# A nanobody against a Devosia CopC domain

The target is a CopC domain-containing protein from an unclassified Devosia, possibly one domain of it: MHTIIRNLARAAALAIFCVGAQTLPSLAHAELVSSVPAADAVVEVMPEALVLTFSESIEPAFSKIEIVGPDGLAVGGTSFAIDPANGASVIVTLPAGLPDGSYTVDWAAVAADGHKVSGTYSFDVK

The starting binder is a nanobody, numbered sequentially along its chain: QVQLVESGGGLVQAEGSLRLSCLVSGDSIEDNAMGWYRQAPGKQREFVARISEWGSTKYADSVRGRFTISKDNSKKTLYLQMGSLQPEDTAVYYCRLDSDLPYWGQGTQVTVSS

Predicted starting complex, target first:
């Protein structure tokens, strides 16, 4: 009884400290919510464009999207535009003739409040 | 002028580790993507790893999970930490910097003995 009570008190104190010590940082609001093709998708045909949808509108002038091909080089000849129907969606038009393989999309988004968030995802073209 | 100098290559036994360095002069490391390529005897140069200007990474399938690319902007140095090395990793390793024009280092030899 005595030892059990002391152990419970120590466990409660540790749980309180752990809960208080687990205050999470604020999440960035301009996070990638979805994409077409989706992350880790395998597609049979290279799409004519990518669609990236963010959790909020982004500032296109200060945001970057880079597609890296199987050779480790950035895909040239892309264009980057905000979807006029949805300011949180970005359309990246791709050039013709891209080879099959693994593609990585590197993005850095700037929200209206000026905060930067970046991320990466991949898809395969077989 | 931008110059890239690789170092840290050598002879290592299979399952061993090496860390390659690429020193950049001309101060372009923060604003540009960088990467590592390799060329084995009788083969074409192949992609190994890339780090974007904001720190995102991509790896060739053959090295994913074994190699780690990183950079230290204050030292103007790109790194490749290579672990679990196999004889198939034997090659000359080249550093690359992607700016308006691509820049290449001279290469450093990595030899993995069985």
């Amino acid at each position: 009884m005595h030892t059990i009570i002391r152990n419970l008190a120590r466990a409660a104190a540790l749980a309180i400290f752990c809960v208080g010590a687990q205050t999470l940082p604020s999440l960035a609001h301009a996070e990638l919510v979805s994409s077409v093709p989706a992350a880790d998708a395998v597609v049979e045909v290279m799409p004519e464009a990518l669609v990236l949808t963010f959790s909020e509108s982004i500032e296109p002038a200060f945001s970057k999207i880079e597609i890296v091909g199987p050779d480790g080089l950035a895909v040239g000849g892309t264009s980057f535009a905000i979807d006029p129907a949805n300011g949180a969606s970005v359309i990246v038009t791709l050039p013709a003739g891209l080879p099959d393989g693994s593609y990585t999309v590197d993005w850095a988004a700037v929200a209206a409040d000026g905060h930067k968030v970046s991320g990466t995802y991949s898809f395969d073209v077989k | 002028q931008v110059q890239l100098v690789e170092s840290g290559g050598g002879l290592v036994q299979a399952e061993g580790s090496l860390r390659l360095s690429c020193l950049v002069s001309g101060d372009s490391i923060e604003d540009n993507a960088m990467g590592w390529y390799r060329q084995a005897p009788g083969k074409q140069r192949e992609f190994v790893a890339r780090i974007s200007e904001w720190g995102s990474t991509k790896y060739a399938d053959s090295v994913r999970g074994r190699f780690t690319i990183s950079k230290d902007n204050s030292k103007k140095t790109l790194y490749l930490q290579m672990g679990s090395l196999q004889p198939e990793d034997t090659a000359v390793y080249y550093c690359r910097l992607d700016s308006d024009l691509p820049y290449w280092g001279q290469g450093t030899q990595v030899t993995v003995s069985s």

The site combines target strand residues, including K64, E66, V68, T104 and D106, with a loop running from G69 to A74. The binder's CDR2 lies across the strands, while framework residues Y37 and F47 and CDR3 residue R96 meet the loop. All structures and binding outcomes here are computed predictions, presumably sensible estimates but not experimental measurements. Each mutant is built on and compared with the template, the best design so far.

## CDR2 and the strands around D106

The first mutant carries S56G, removing a CDR2 side chain that only grazes target D106, G119 and T120. It is far superior by the score and becomes the template. G56 itself makes little contact, but its neighbors shift: binder S52 and W54 now hydrogen-bond to target D106, and W54 leaves S118 and gains contact with E66. Glycine's backbone freedom probably lets the loop settle more closely against the strands.

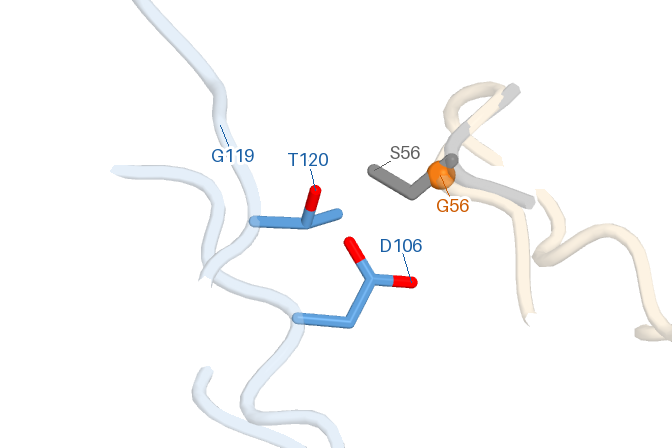
S56G beside target D106, G119 and T120, with the old side chain gray, the new residue orange and target residues blue. In every panel, a dashed line is a polar contact in that particular model; the description keeps to bonds found in a majority of the models.

S52R and W54L alter those neighbors. Binder S52 bonds to target D106, while W54 lies against K64, E66, D106, W107 and A108, hydrogen-bonding to D106 and the W107 backbone. Computed binding goes down sharply, and the model cannot place the mutant reliably. Arginine may crowd the serine's space, and leucine lacks the broad ring and NH donor of tryptophan, but their effects cannot be separated.

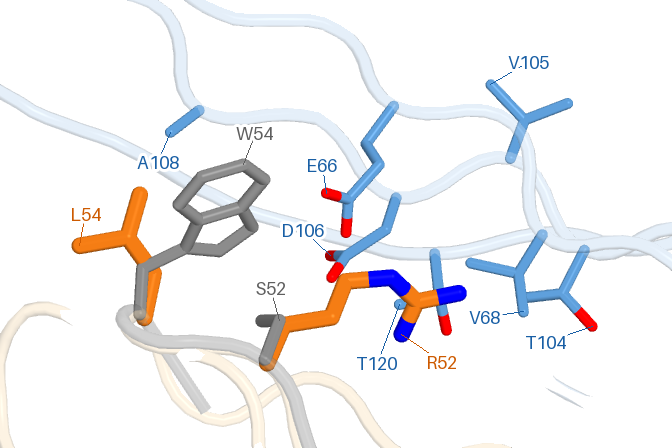
S52R and W54L overlaid on the template's pose, near target E66, V68, D106 and A108.

The next mutant pairs S52R with R50Y. Besides the serine's bond to D106, this affects binder R50, which forms a salt bridge with target E66, rests on V68 and bonds to the G72 backbone. The pair is computed to be highly unfavorable, with no dependable binding geometry. Tyrosine cannot form a salt bridge, and a positive charge at position 52 apparently does not compensate.

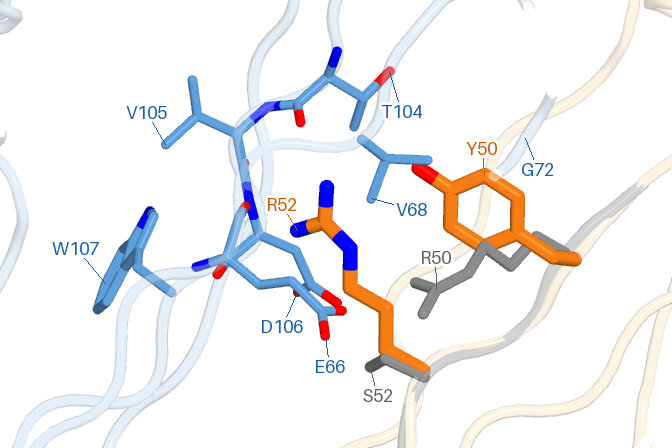
R50Y and S52R overlaid on the template's pose, near target E66, V68, G72 and D106.

## CDR1 and the CDR2 turn

D31G replaces a CDR1 aspartate that has no persistent contact with the target. The mutant underperforms in silico. Glycine makes no steady contact either, yet binder S52 and W54 lose their hydrogen bonds to target D106. An indirect effect on the shape of CDR2 is possible, though the contacts do not show how.

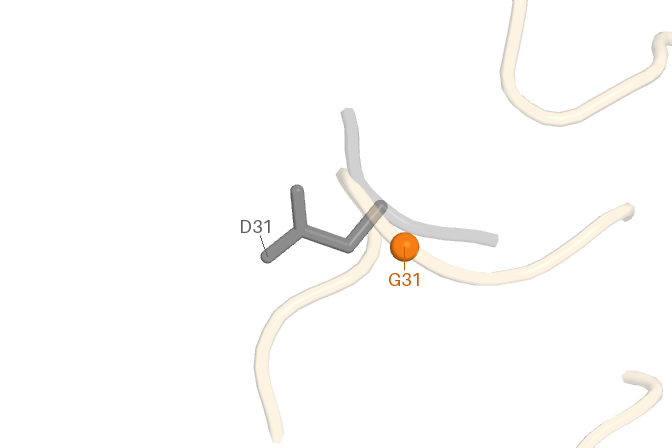
D31G, with no target residue close enough to be drawn.

W54Y exchanges one aromatic residue for another where the binder's indole covers target K64, E66 and D106 through A108. By the model, this mutant is less likely to bind. The tyrosine keeps A108 but shifts toward S118 and K116, hydrogen-bonding to the latter, and binder S52 releases D106. The new contacts seem a poor trade for the tryptophan's wider coverage.

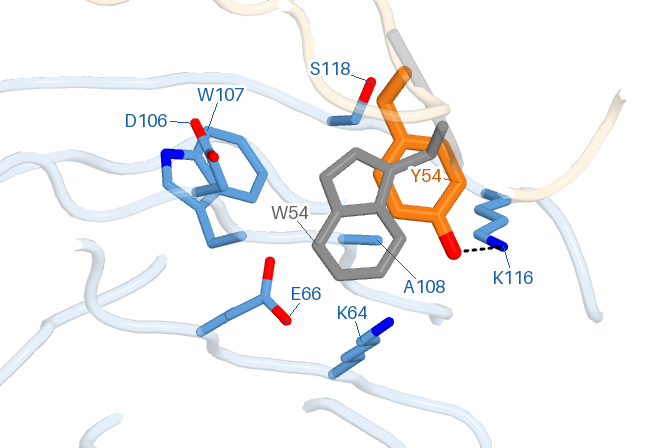
W54Y among target K64, E66, D106, A108, K116 and S118.

G56T comes with D98N in CDR3. Both original residues sit at the margin, binder G56 brushing target D106 and T120, and D98 brushing L73. The mutant is far inferior by the score, and its placement is uncertain. A branched threonine could restrict the CDR2 turn, although the loss of charge at position 98 may also matter.

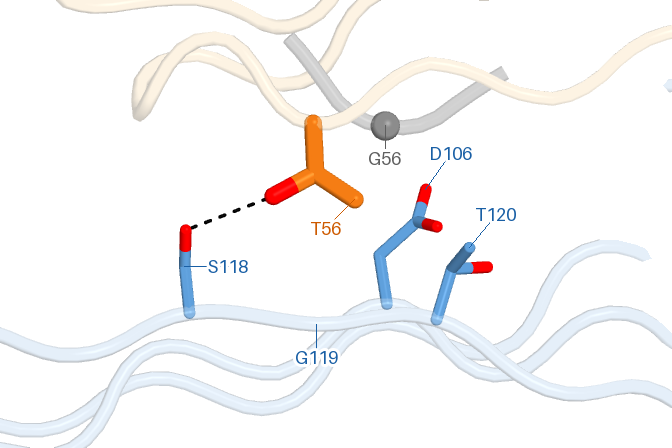
G56T near target D106, S118, G119 and T120.

E53M and G56P replace the binder glutamate that pairs with target K64 and the glycine that skims D106 and T120. This mutant is much less likely to bind, by the model, which settles on no clear complex. Methionine cannot keep the ion pair and proline constrains the backbone, so either could be responsible.

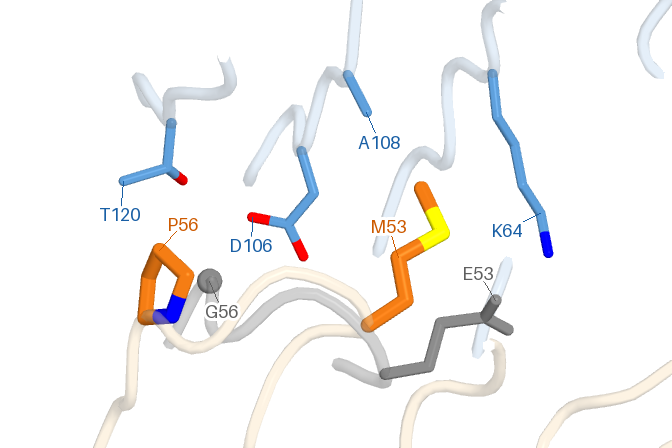
E53M and G56P near target K64, D106, A108 and T120.

W54Y returns with G56Y, changing both the ring over target K64, E66 and D106 and the lightly touching glycine. Computed binding is essentially unchanged, and the template stays. Y54 again moves toward K116, binder S52 loses D106, and binder E53 approaches the like-charged target E66. Y56, however, lies along target S118, G119 and T120, hydrogen-bonding to the S118 side chain and the backbone of S118 and G119. Since W54Y alone is unfavorable, these contacts probably repay its cost. Position 56 can therefore hold a large side chain, at least beside Y54.

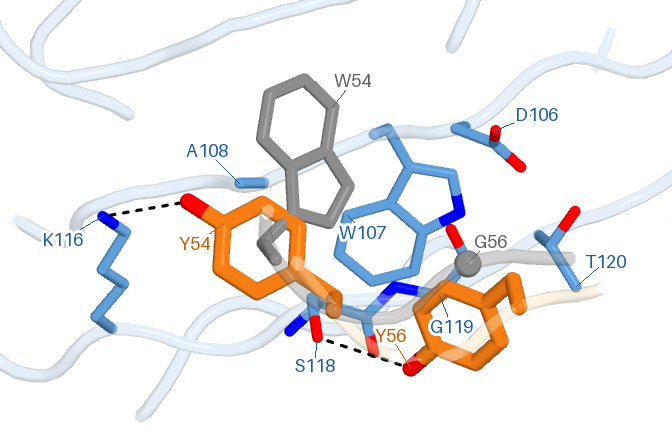
W54Y and G56Y near target D106, K116, S118, G119 and T120.

## The residues around V68 and E66

K58Y is combined with R96K. Binder K58 stretches over target V68 and T104 and hydrogen-bonds to T104 and to the side chain and backbone of S102, whereas R96 now only just reaches L73. The mutant underperforms badly in silico and has no well-defined position on the target. Losing the lysine's flexible donor is the more obvious explanation, but R96K is not tested alone.

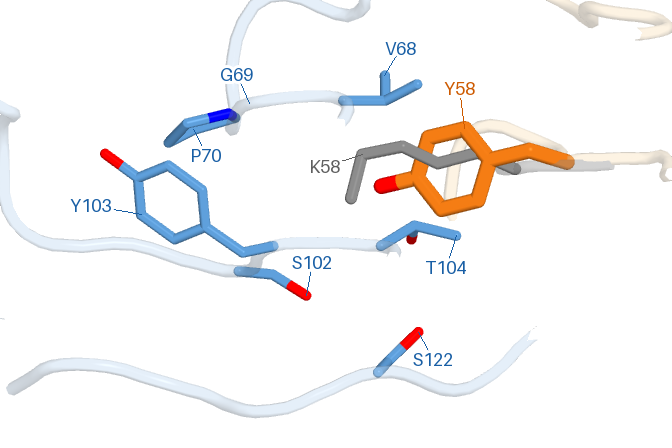
K58Y near target V68, S102, Y103 and T104.

S52R appears again, now with W54G, replacing both binder residues that bond to target D106, including the ring that spans K64 to A108. Computed binding falls steeply, and no trustworthy complex emerges. Glycine leaves nothing to cover that surface. Arginine at 52 has fared poorly with each partner, although every partner also removes substantial contacts.

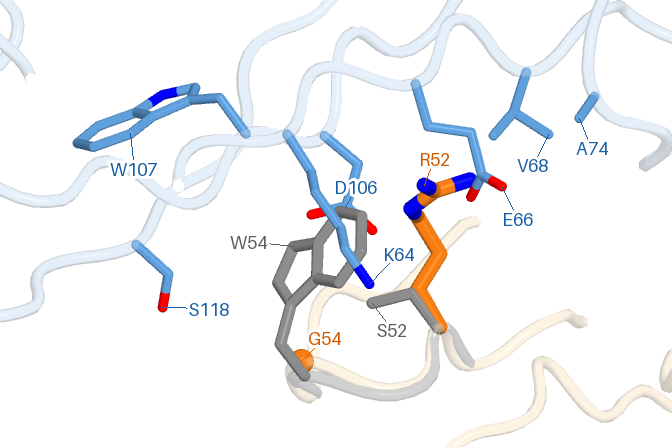
S52R and W54G overlaid on the template's pose, near target K64, E66, D106 and W107.

R50S alone shortens the binder arginine that links target E66, V68 and the G72 backbone. The substitution is computed to be strongly unfavorable, leaving the docking unresolved. Serine has neither the charge nor the reach of arginine, which suggests that R50 anchors the binder across both strand and loop.

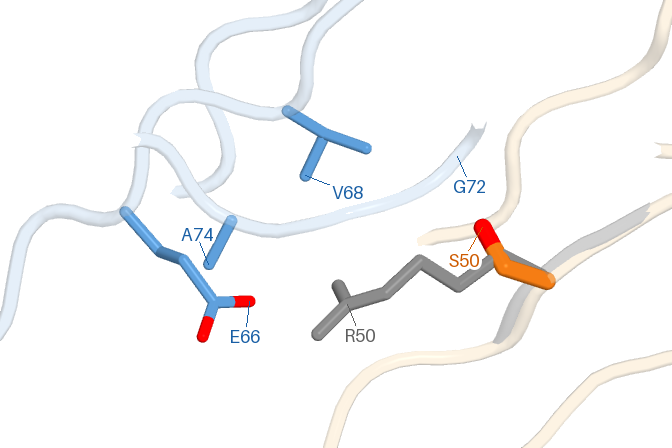
R50S overlaid on the template's pose, near target E66, V68, G72 and A74.

S52N and T57I change the binder serine bonded to target D106 and a threonine in slight contact with T104 and T120. The mutant outperforms in silico, and both substitutions enter the template. N52 hydrogen-bonds to target E66 instead, while I57 only brushes T104 and D106. Binder W54 loses its bond to D106, and E53 gives up its salt bridge with K64 and nears E66. These contacts do not explain the gain. Isoleucine's preference for strands might stabilize the binder, but neither substitution is isolated.

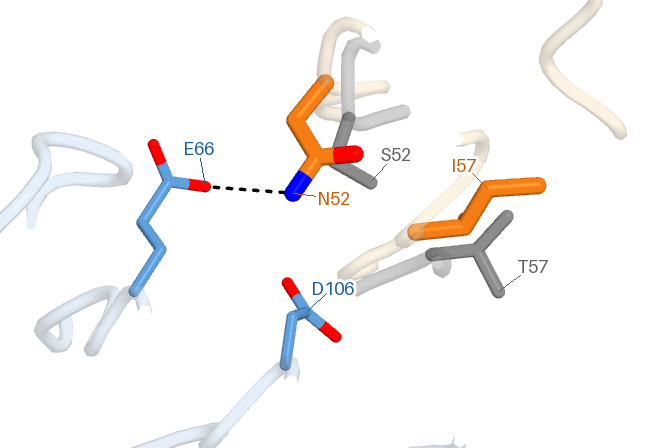
S52N and T57I near target E66 and D106.

## CDR2, CDR3 and the wider interface

G56S restores the starting serine where the binder's glycine makes only glancing contact with target D106. The mutant is markedly inferior by the score. Serine adds no contact of substance, and distant parts of the interface move: binder Y37 slides from target D71 to G72 and L73, F47 loses D71, and R50 loses V68. As in the first mutant, glycine is preferred to serine, perhaps because the shape of this turn sets how the whole binder sits.

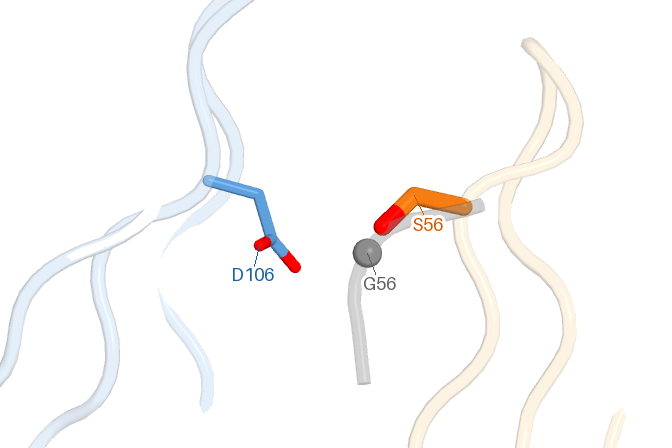
G56S beside target D106.

K58H replaces the binder lysine that lies on target V68 and T104 and bonds to S102 and T104. Computed binding drops greatly. Histidine still rests against V68 and T104, but the hydrogen bonds vanish. Covering this patch appears insufficient without the lysine's long reach and charged amino group.

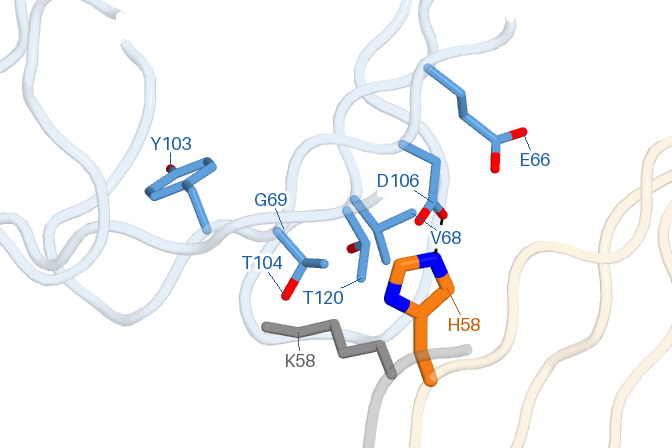
K58H near target V68, G69, Y103 and T104.

R50Y and W54Y put tyrosines in place of the binder arginine spanning target E66, V68 and G72 and the tryptophan over K64, E66, D106 and A108. By the model, binding is far less likely, and no convincing arrangement is found. This agrees with the earlier single substitutions at both positions, and losing the partner of E66 plausibly compounds the poorer ring fit.

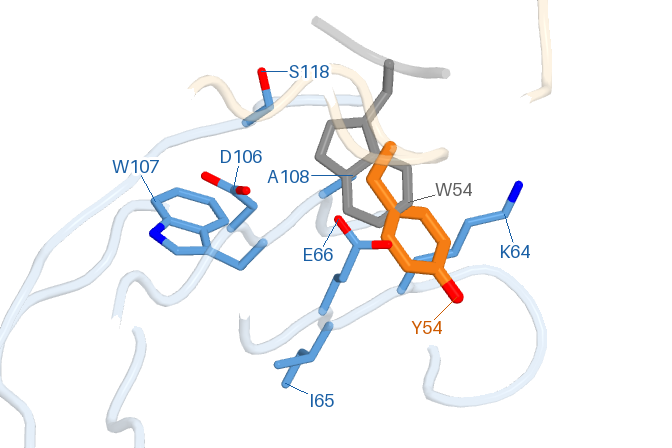
W54Y overlaid on the template's pose, near target K64, E66, D106 and A108.

N52S reverts the binder asparagine bonded to target E66, and L101P changes a CDR3 leucine with no lasting target contact. The mutant is superior by the score and becomes the template. S52 and W54 both regain hydrogen bonds to target D106, while P101 stays out of steady contact. The restored bonds may help, and proline may stiffen CDR3, but the credit cannot be divided.

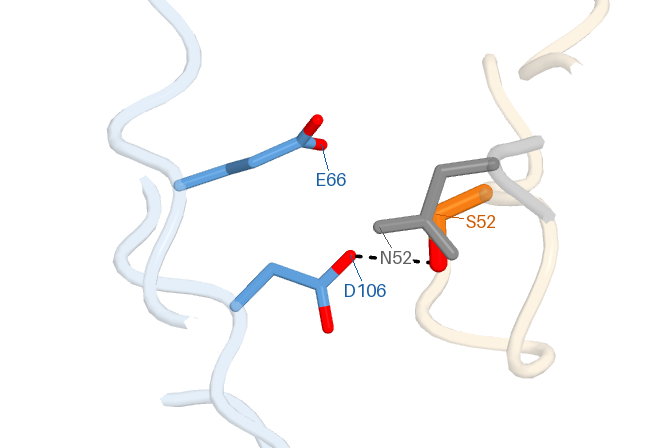
N52S near target E66 and D106.

## The assembled interface

The best design overall carries S56G, T57I and L101P, and is far superior to the start by the score, with a confidently predicted interface: QVQLVESGGGLVQAEGSLRLSCLVSGDSIEDNAMGWYRQAPGKQREFVARISEWGGIKYADSVRGRFTISKDNSKKTLYLQMGSLQPEDTAVYYCRLDSDPPYWGQGTQVTVSS

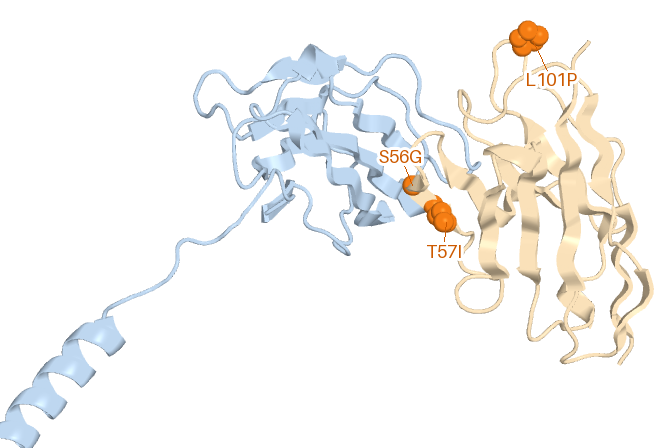
The final complex, with the target pale blue, the binder pale orange and side chains that differ from the start as orange spheres.

The predictions favor long, positively charged side chains at binder positions 50 and 58. R50 pairs with target E66 and reaches the G72 backbone, K58 donates hydrogen bonds to S102 and T104, and both rest on V68. At 54 they favor tryptophan, whose broad ring covers K64, E66, D106 and A108 and bonds to D106. Position 52 suits a small polar residue, with serine in the best design. At 56, glycine is preferred to serine, while tyrosine seems to compensate for Y54 through contacts of its own.

Binder E53 pairs with target K64 in the final model, though one improved mutant does without that bridge. Framework Y37 and F47 meet the target loop at D71 and G72, but are never varied. I57 and P101 arrive only alongside other substitutions, so their individual value is uncertain.

The predictions argue against serine at 50, histidine at 58, tyrosine alone at 54, and glycine at 31, even though that position lies outside the interface. Arginine at 52, tyrosine at 50 or 58, and threonine or proline at 56 are also suspect, on the weaker evidence of paired substitutions.